Q: A lone arginine stands out among the acidic and nonpolar loop residues of this site on an endoribonuclease from Actinomycetes. How does the starting nanobody engage it and its neighbours?

The target is: MIQRWNPETVAAPIGPYSHLVRVPADHELVVVSGQIGVLPDGELAGPDAESQTRALLGNLERLLEASGAGPEHLVKVFSMLSGTEHLAGFRTAMRETFTRWYPEADWPAQSLIVVAALARPELVVEVEALIAVPRAV

The starting nanobody is: QVQLVESGGGMVQPGGSLRLSCAASGFRFYYSPMSWVRRAPGKGPEWVSYIDAYGKEILYADSVKGRFTISRDNAKNTLYLQMNSLKPEDTALYYCARLRFVTYEIQYWGQGTQVTVSS

Predicted structure:
């Protein structure tokens, strides 16, 4: 259904992502707003990128379920960090979750950037995503 | 158990200064945004000042701008309010408040410390 592949004409991915993801015509897009490291009760999960990334990935998992979807329906993940000091904690939480979600290493597409700031000083990571869900009929 | 203990209040003449302190315990103070709120005699609560967890975003009510300074020491789990050029209308019970992160609603506040400005 959703195809993920890495053409040999491009250097192999250096991390847990695929170069290309193809969405079949019988799927519809679900756009996920940027998720932040808050828990369902609205409290910040912690001050660090590892805690905030773990929390926002939990939010993404809940949004997948609400969409009738699972990790296999993720097309693209776009991640923003408020500083390079957050890379290690972000990668730790992402690896923990992506190992569970993708046991066959069939990862979605990804982008990762470092920005000057996020909306609140306490926020150190934000992640948006695209989901492709089979049409009901 | 969350505890917020205000101190440093007292009686002072107009134009005087006081420094309020709030000792926080029972929660992770160092990544919690905080506020000062006051209640004057016969009045409802009035927001005074806000500070984010790292002191990068600071806001004041118009009635105290330029006279009051909010600060925090995360190593000591303590919130401060420096009050200068005090006026009789600053007379109130002053509360330290922990805010809900998303909504900014007051989640917890202490018992307060009394500030009385009179000649």
């Amino acid at each position: 259904m959703i195809q993920r592949w890495n053409p040999e004409t491009v250097a192999a991915p250096i991390g847990p992502y695929s170069h290309l993801v193809r969405v079949p015509a019988d799927h519809e897009l679900v756009v996920v707003s940027g998720q932040i490291g808050v828990l369902p009760d609205g409290e910040l999960a912690g001050p660090d990128a590892e805690s905030q990334t773990r929390a926002l990935l939990g939010n993404l998992e809940r949004l997948l379920e609400a969409s009738g979807a699972g990790p296999e329906h993720l097309v693209k993940v776009f991640s923003m960090l408020s500083g390079t000091e957050h890379l290690a904690g972000f990668r730790t939480a992402m690896r923990e979750t992506f190992t569970r979600w993708y046991p066959e290493a069939d990862w979605p597409a990804q982008s990762l950037i470092v920005v000057a700031a996020l909306a609140r000083p306490e926020l150190v990571v934000e992640v948006e995503a695209l989901i492709a869900v089979p049409r009901a009929v | 158990q969350v505890q917020l203990v205000e101190s440093g209040g007292g009686m002072v003449q107009p134009g005087g200064s006081l420094r309020l302190s709030c000792a926080a315990s029972g929660f992770r103070f160092y990544y919690s945004p905080m506020s000062w709120v006051r209640r004057a005699p016969g009045k409802g609560p009035e927001w005074v000042s806000y500070i984010d967890a790292y002191g990068k975003e600071i806001l004041y009510a118009d009635s105290v701008k330029g006279r009051f300074t909010i600060s925090r020491d995360n190593a000591k789990n303590t919130l401060y309010l420096q009050m200068n050029s005090l006026k009789p209308e600053d007379t109130a019970l002053y509360y330290c408040a922990r805010l809900r992160f998303v909504t900014y609603e007051i989640q917890y506040w202490g018992q307060g410390t009394q500030v009385t400005v009179s000649s």

A: The binder's CDR3 meets that arginine, R120, and the target loop around E43. CDR2 lies against target P121 and E122, and CDR1 against G46 and P47. All structures are computer models, and the binding effects are predicted from them rather than measured. Numbering runs sequentially along each chain, without an antibody scheme.

Q: Call the best binder so far the working design. How does Y54D+F101I compare with it in affinity?

A: It is predicted to fall far short. Binder F101 nestles among target V38, L44, R120, E122 and L123, while Y54 rests on target P121 and E122. The variant cannot be placed reliably. Isoleucine may fill the ring's space poorly, and aspartate may repel E122, but this trial cannot separate the two.

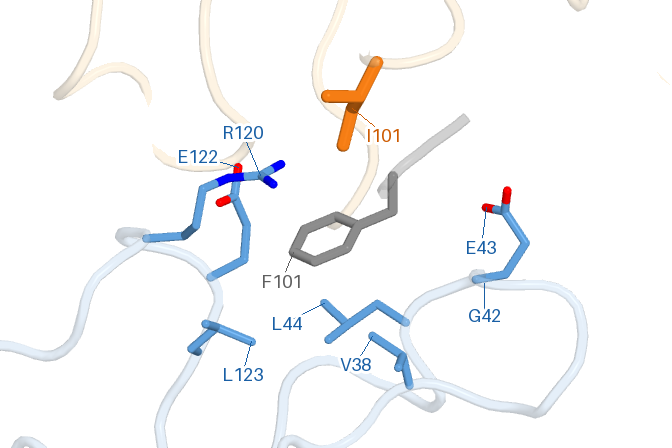
F101I is overlaid on the earlier pose near target V38, L44 and L123, with the old side chain gray, the new one orange and target residues blue. The close-ups each come from a single predicted structure, whose polar contacts are dashed; the text follows the consensus of the predictions, so the two can differ.

Q: What would you anticipate from Y31L+V102H?

A: A decline in predicted binding. Binder Y31 covers target G46 and P47, and V102 sits against target V38 while bonding backbone to backbone with G42. With no dependable model of the variant, either mutation could be responsible.

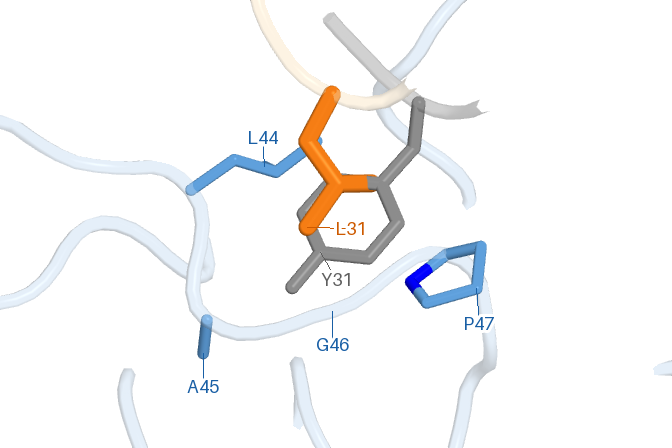
Y31L is shown beside target G46 and P47.

Q: How would Y31L+R100N change the interaction?

A: It is predicted to strengthen it, and this becomes the working design. L31 keeps the tyrosine's contacts. Where R100 only grazes target E43, N100 hydrogen-bonds to the target's D41 backbone and lies against G42, so a short amide may fit this loop better. Binder R28 also gains bonds to the backbone of target L44 and A45. Neither mutation earns sole credit, though leucine's acceptance here casts suspicion on V102H in the previous trial.

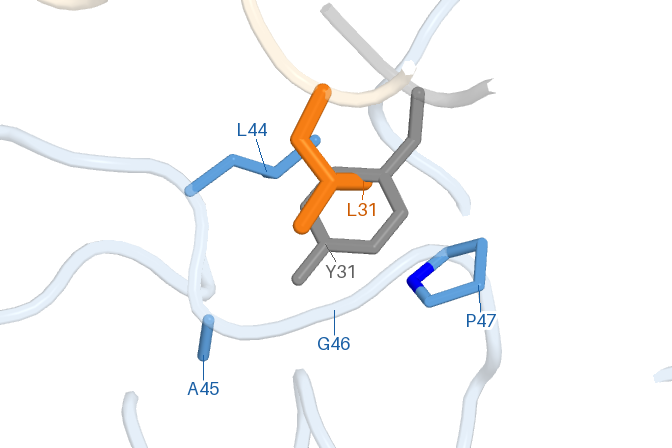
Y31L appears alongside target L44, A45, G46 and P47.

Q: How does Y54I measure up against that design?

A: It outperforms it in the predictions and is kept. I54 touches target P121 and E122 as the tyrosine does, suggesting that a compact nonpolar side chain suffices beside the proline. Binder R28 loses its new hydrogen bonds, so the contacts do not readily explain the gain.

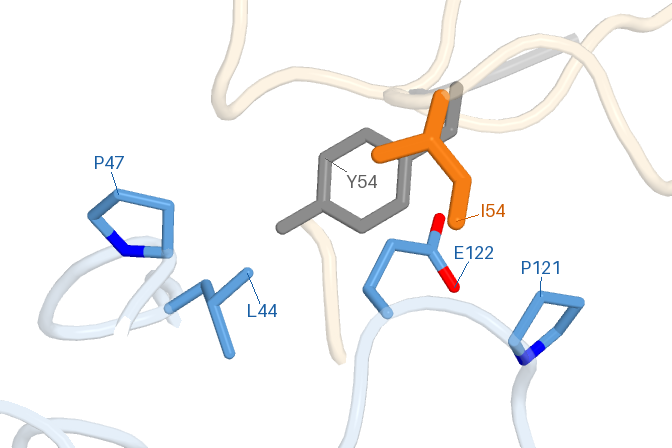
Y54I is shown with target P121 and E122.

Q: What outcome would you expect from R28H+L31M?

A: Weaker computed binding. R28 now just brushes target L44 and A45, and H28 makes no lasting contact. M31 still meets target G46 and P47, but binder I54 loses touch with target E122. Which mutation causes that shift is unclear.

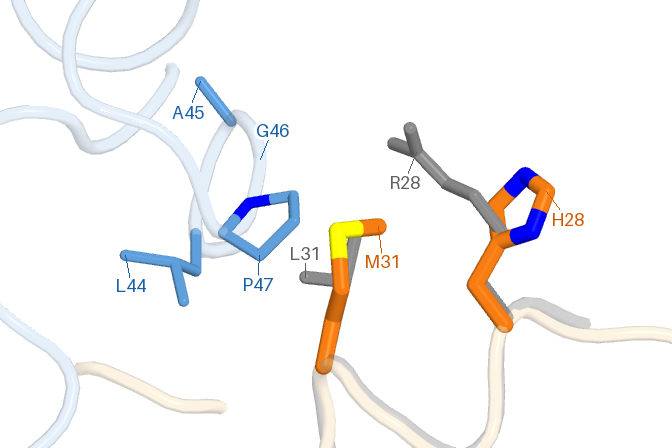
R28H+L31M appears beside target L44 through P47.

Q: What would N100P+Q107N do to the interaction?

A: It is expected to weaken it greatly, and no reliable pose emerges. Proline removes the amide side chain facing target D41 and constrains the CDR3 backbone. That seems the likelier cause, since binder Q107 only skims target E43, but neither change is tested alone.

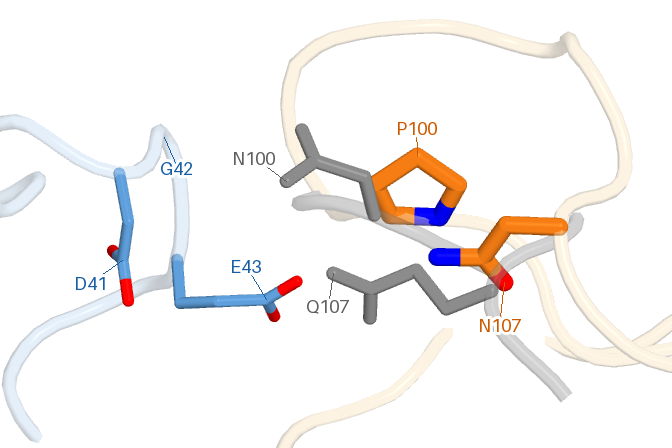
N100P+Q107N is shown with target D41, G42 and E43.

Q: How does V102L compare with the working design?

A: Its predicted affinity is far lower. L102 touches target I36, giving up valine's contacts with V38 and G42, including the backbone hydrogen bond. Both side chains are nonpolar, so shape probably matters: the longer leucine may push the backbones apart.

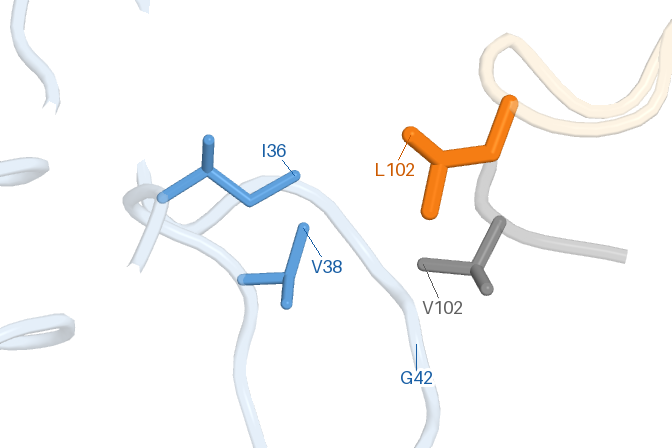
V102L appears among target I36, V38 and G42.

Q: What do you anticipate for L99Y+F101L?

A: A steep decline in modelled binding, with no trustworthy pose. Leucine may be unable to span the target surface that F101 covers, from V38 to L123. Binder L99 has no stable target contact, but a tyrosine there could disturb the shape of CDR3.

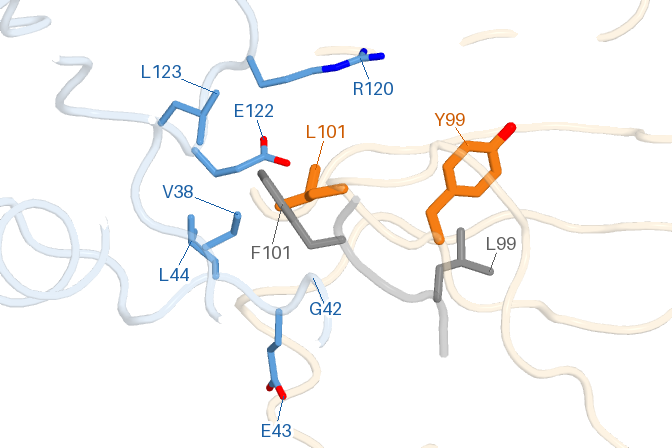
L99Y+F101L is shown with target V38, L44, R120 and L123.

Q: How would E57A+L99Y affect binding?

A: It would weaken it sharply, by prediction, and the variant's placement is uncertain. Alanine trims away a side chain that leans on target P121 in the working design. L99Y recurs in this trial, making it a suspect, though it is still not isolated.

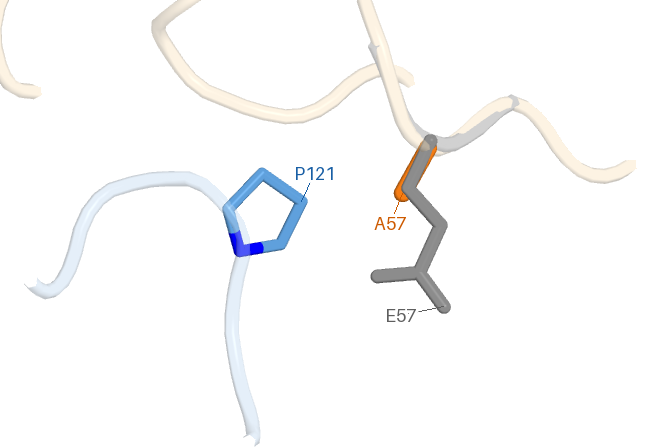
E57A is overlaid on the earlier pose beside target P121.

Q: Where does N100Y+F101H stand against the working design?

A: Far below it in computed affinity, without a convincing pose. Tyrosine may be too bulky for asparagine's place by target D41 and G42, while histidine brings a more polar ring to target V38, L44 and L123. Either could account for the loss.

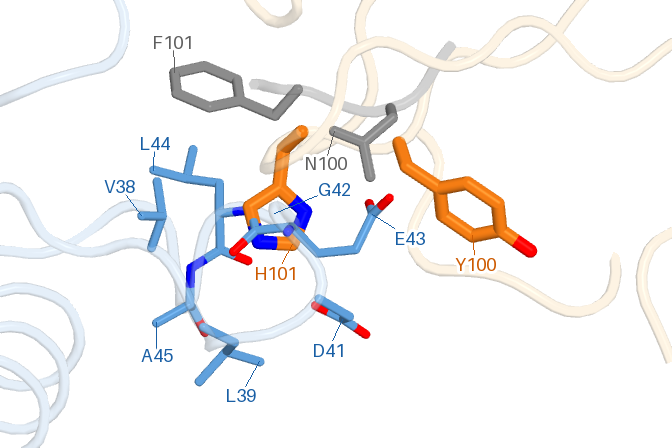
N100Y+F101H is laid onto the earlier pose near target V38, D41, G42 and L44.

Q: What would you expect of A53K+L99K?

A: A large predicted decline. Binder A53 sits against target E122 and hydrogen-bonds to it through the backbone. Lysine might seem a natural partner for glutamate, yet may lack room there. The variant has no reliable structure, and L99K could also be responsible.

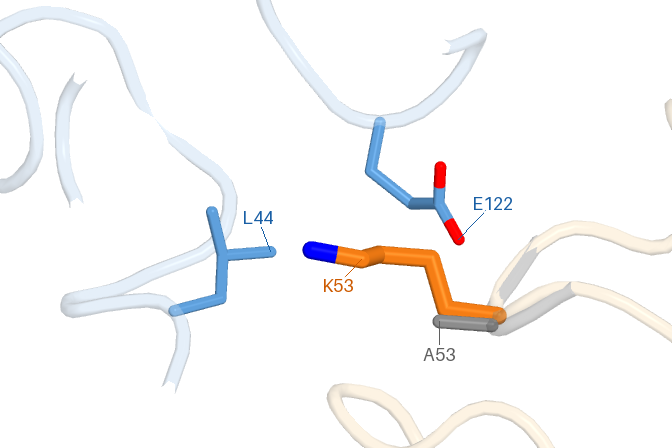
A53K is laid onto the earlier pose beside target L44 and E122.

Q: How would V102W alter the interaction?

A: It is predicted to weaken it severely, and the variant finds no dependable placement. Tryptophan is probably too large for the spot where valine meets target V38 and G42. That reading also fits leucine and histidine, both of which need more room than valine.

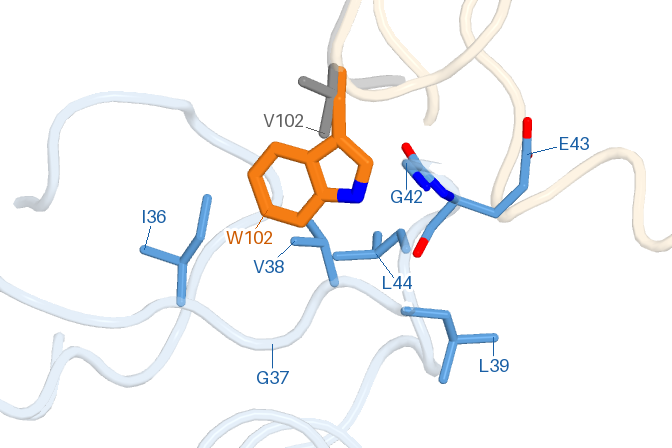
V102W is overlaid on the earlier pose near target I36, V38 and G42.

Q: How does Y50K+A53R compare with the working design?

A: It falls far short in the predictions, again leaving the pose unresolved. Another long side chain replaces binder A53 beside target E122, which fits the idea of crowding. Binder Y50 makes only glancing contact with target R120 and E122, but its replacement may matter too.

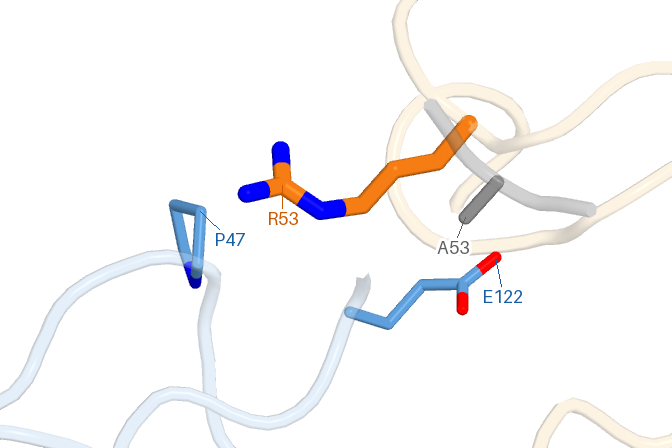
A53R is shown with target P47 and E122.

Q: What outcome would you anticipate from Y30E+R98K?

A: An improvement in predicted binding, and both mutations join the working design. In CDR1, E30 gives up the tyrosine's contact with target P47, while neighbouring binder L31 now reaches target L44 as well. In CDR3, K98 keeps the arginine's salt bridge to target E43. Removing the ring may let CDR1 settle differently, or lysine may suit the bridge better, but the trial cannot assign the credit.

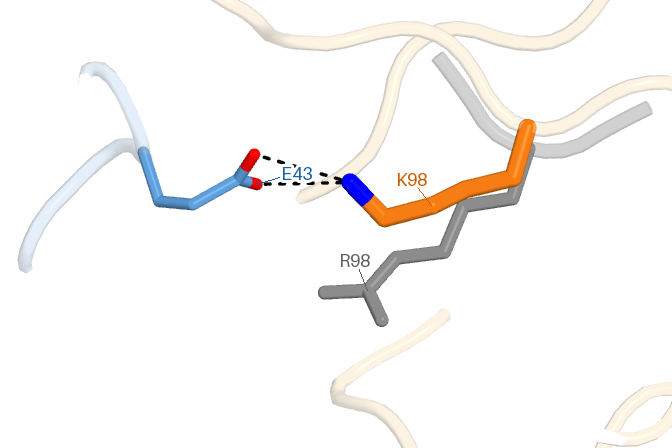
R98K appears beside target E43.

Q: How would L31D+F101M change the interaction?

A: It is expected to weaken it greatly, with no reliable pose. Aspartate brings a charge to the nonpolar patch of target L44, G46 and P47. Methionine stays nonpolar but lacks the flat ring that F101 lays among target V38, L44 and L123. Either mutation, or both, could be costly.

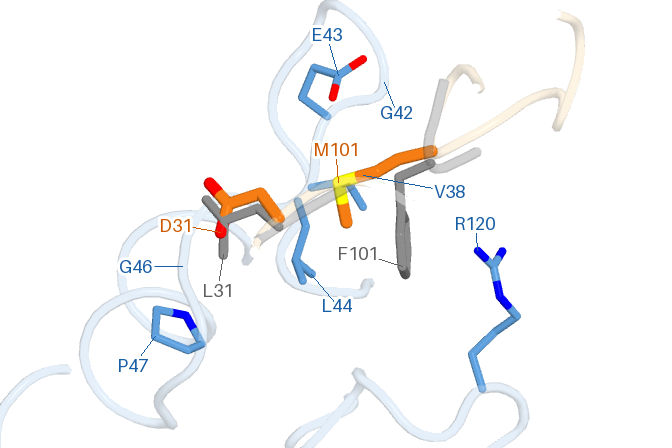
L31D+F101M is laid onto the earlier pose near target V38, L44, G46, P47 and R120.

Q: Which design ranks highest overall?

A: The one carrying Y30E+Y31L+Y54I+R98K+R100N. It is predicted to bind far better than the start, and its interface is modelled with confidence.

Its sequence is: QVQLVESGGGMVQPGGSLRLSCAASGFRFELSPMSWVRRAPGKGPEWVSYIDAIGKEILYADSVKGRFTISRDNAKNTLYLQMNSLKPEDTALYYCAKLNFVTYEIQYWGQGTQVTVSS

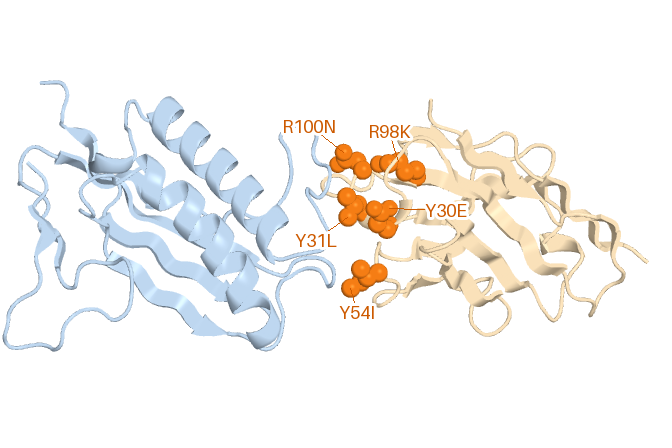
The whole final complex is shown with the target pale blue, the binder pale orange and the side chains that differ from the start as orange spheres.

Q: What does this target want from a binder?

A: The predictions favor a CDR3 that bridges both target loops. Binder F101 offers an aromatic ring to target V38, L44 and L123, and every variant replacing it ranks far lower, though each carries a second mutation. Binder position 102 gives the clearest lesson: keep the compact valine against target V38 and G42, and avoid leucine or tryptophan.

Around that core, the models favor polar partners: a short amide at binder 100 for the target's D41 backbone, a positive charge at binder 98 for target E43, and binder Y104 against target R120. In the best design, binder N100 and Q107 also hydrogen-bond to E43.

At the edges, they favor moderate nonpolar side chains, with binder L31 over target L44, G46 and P47, and binder I54 beside target P121. Binder 53 is probably best left small, even with target E122 so close. Tyrosine or lysine at binder 99, proline or tyrosine at 100, and aspartate at 31 or 54 appear only in paired mutations with far weaker predicted binding, so they are worth avoiding, although none is convicted on its own.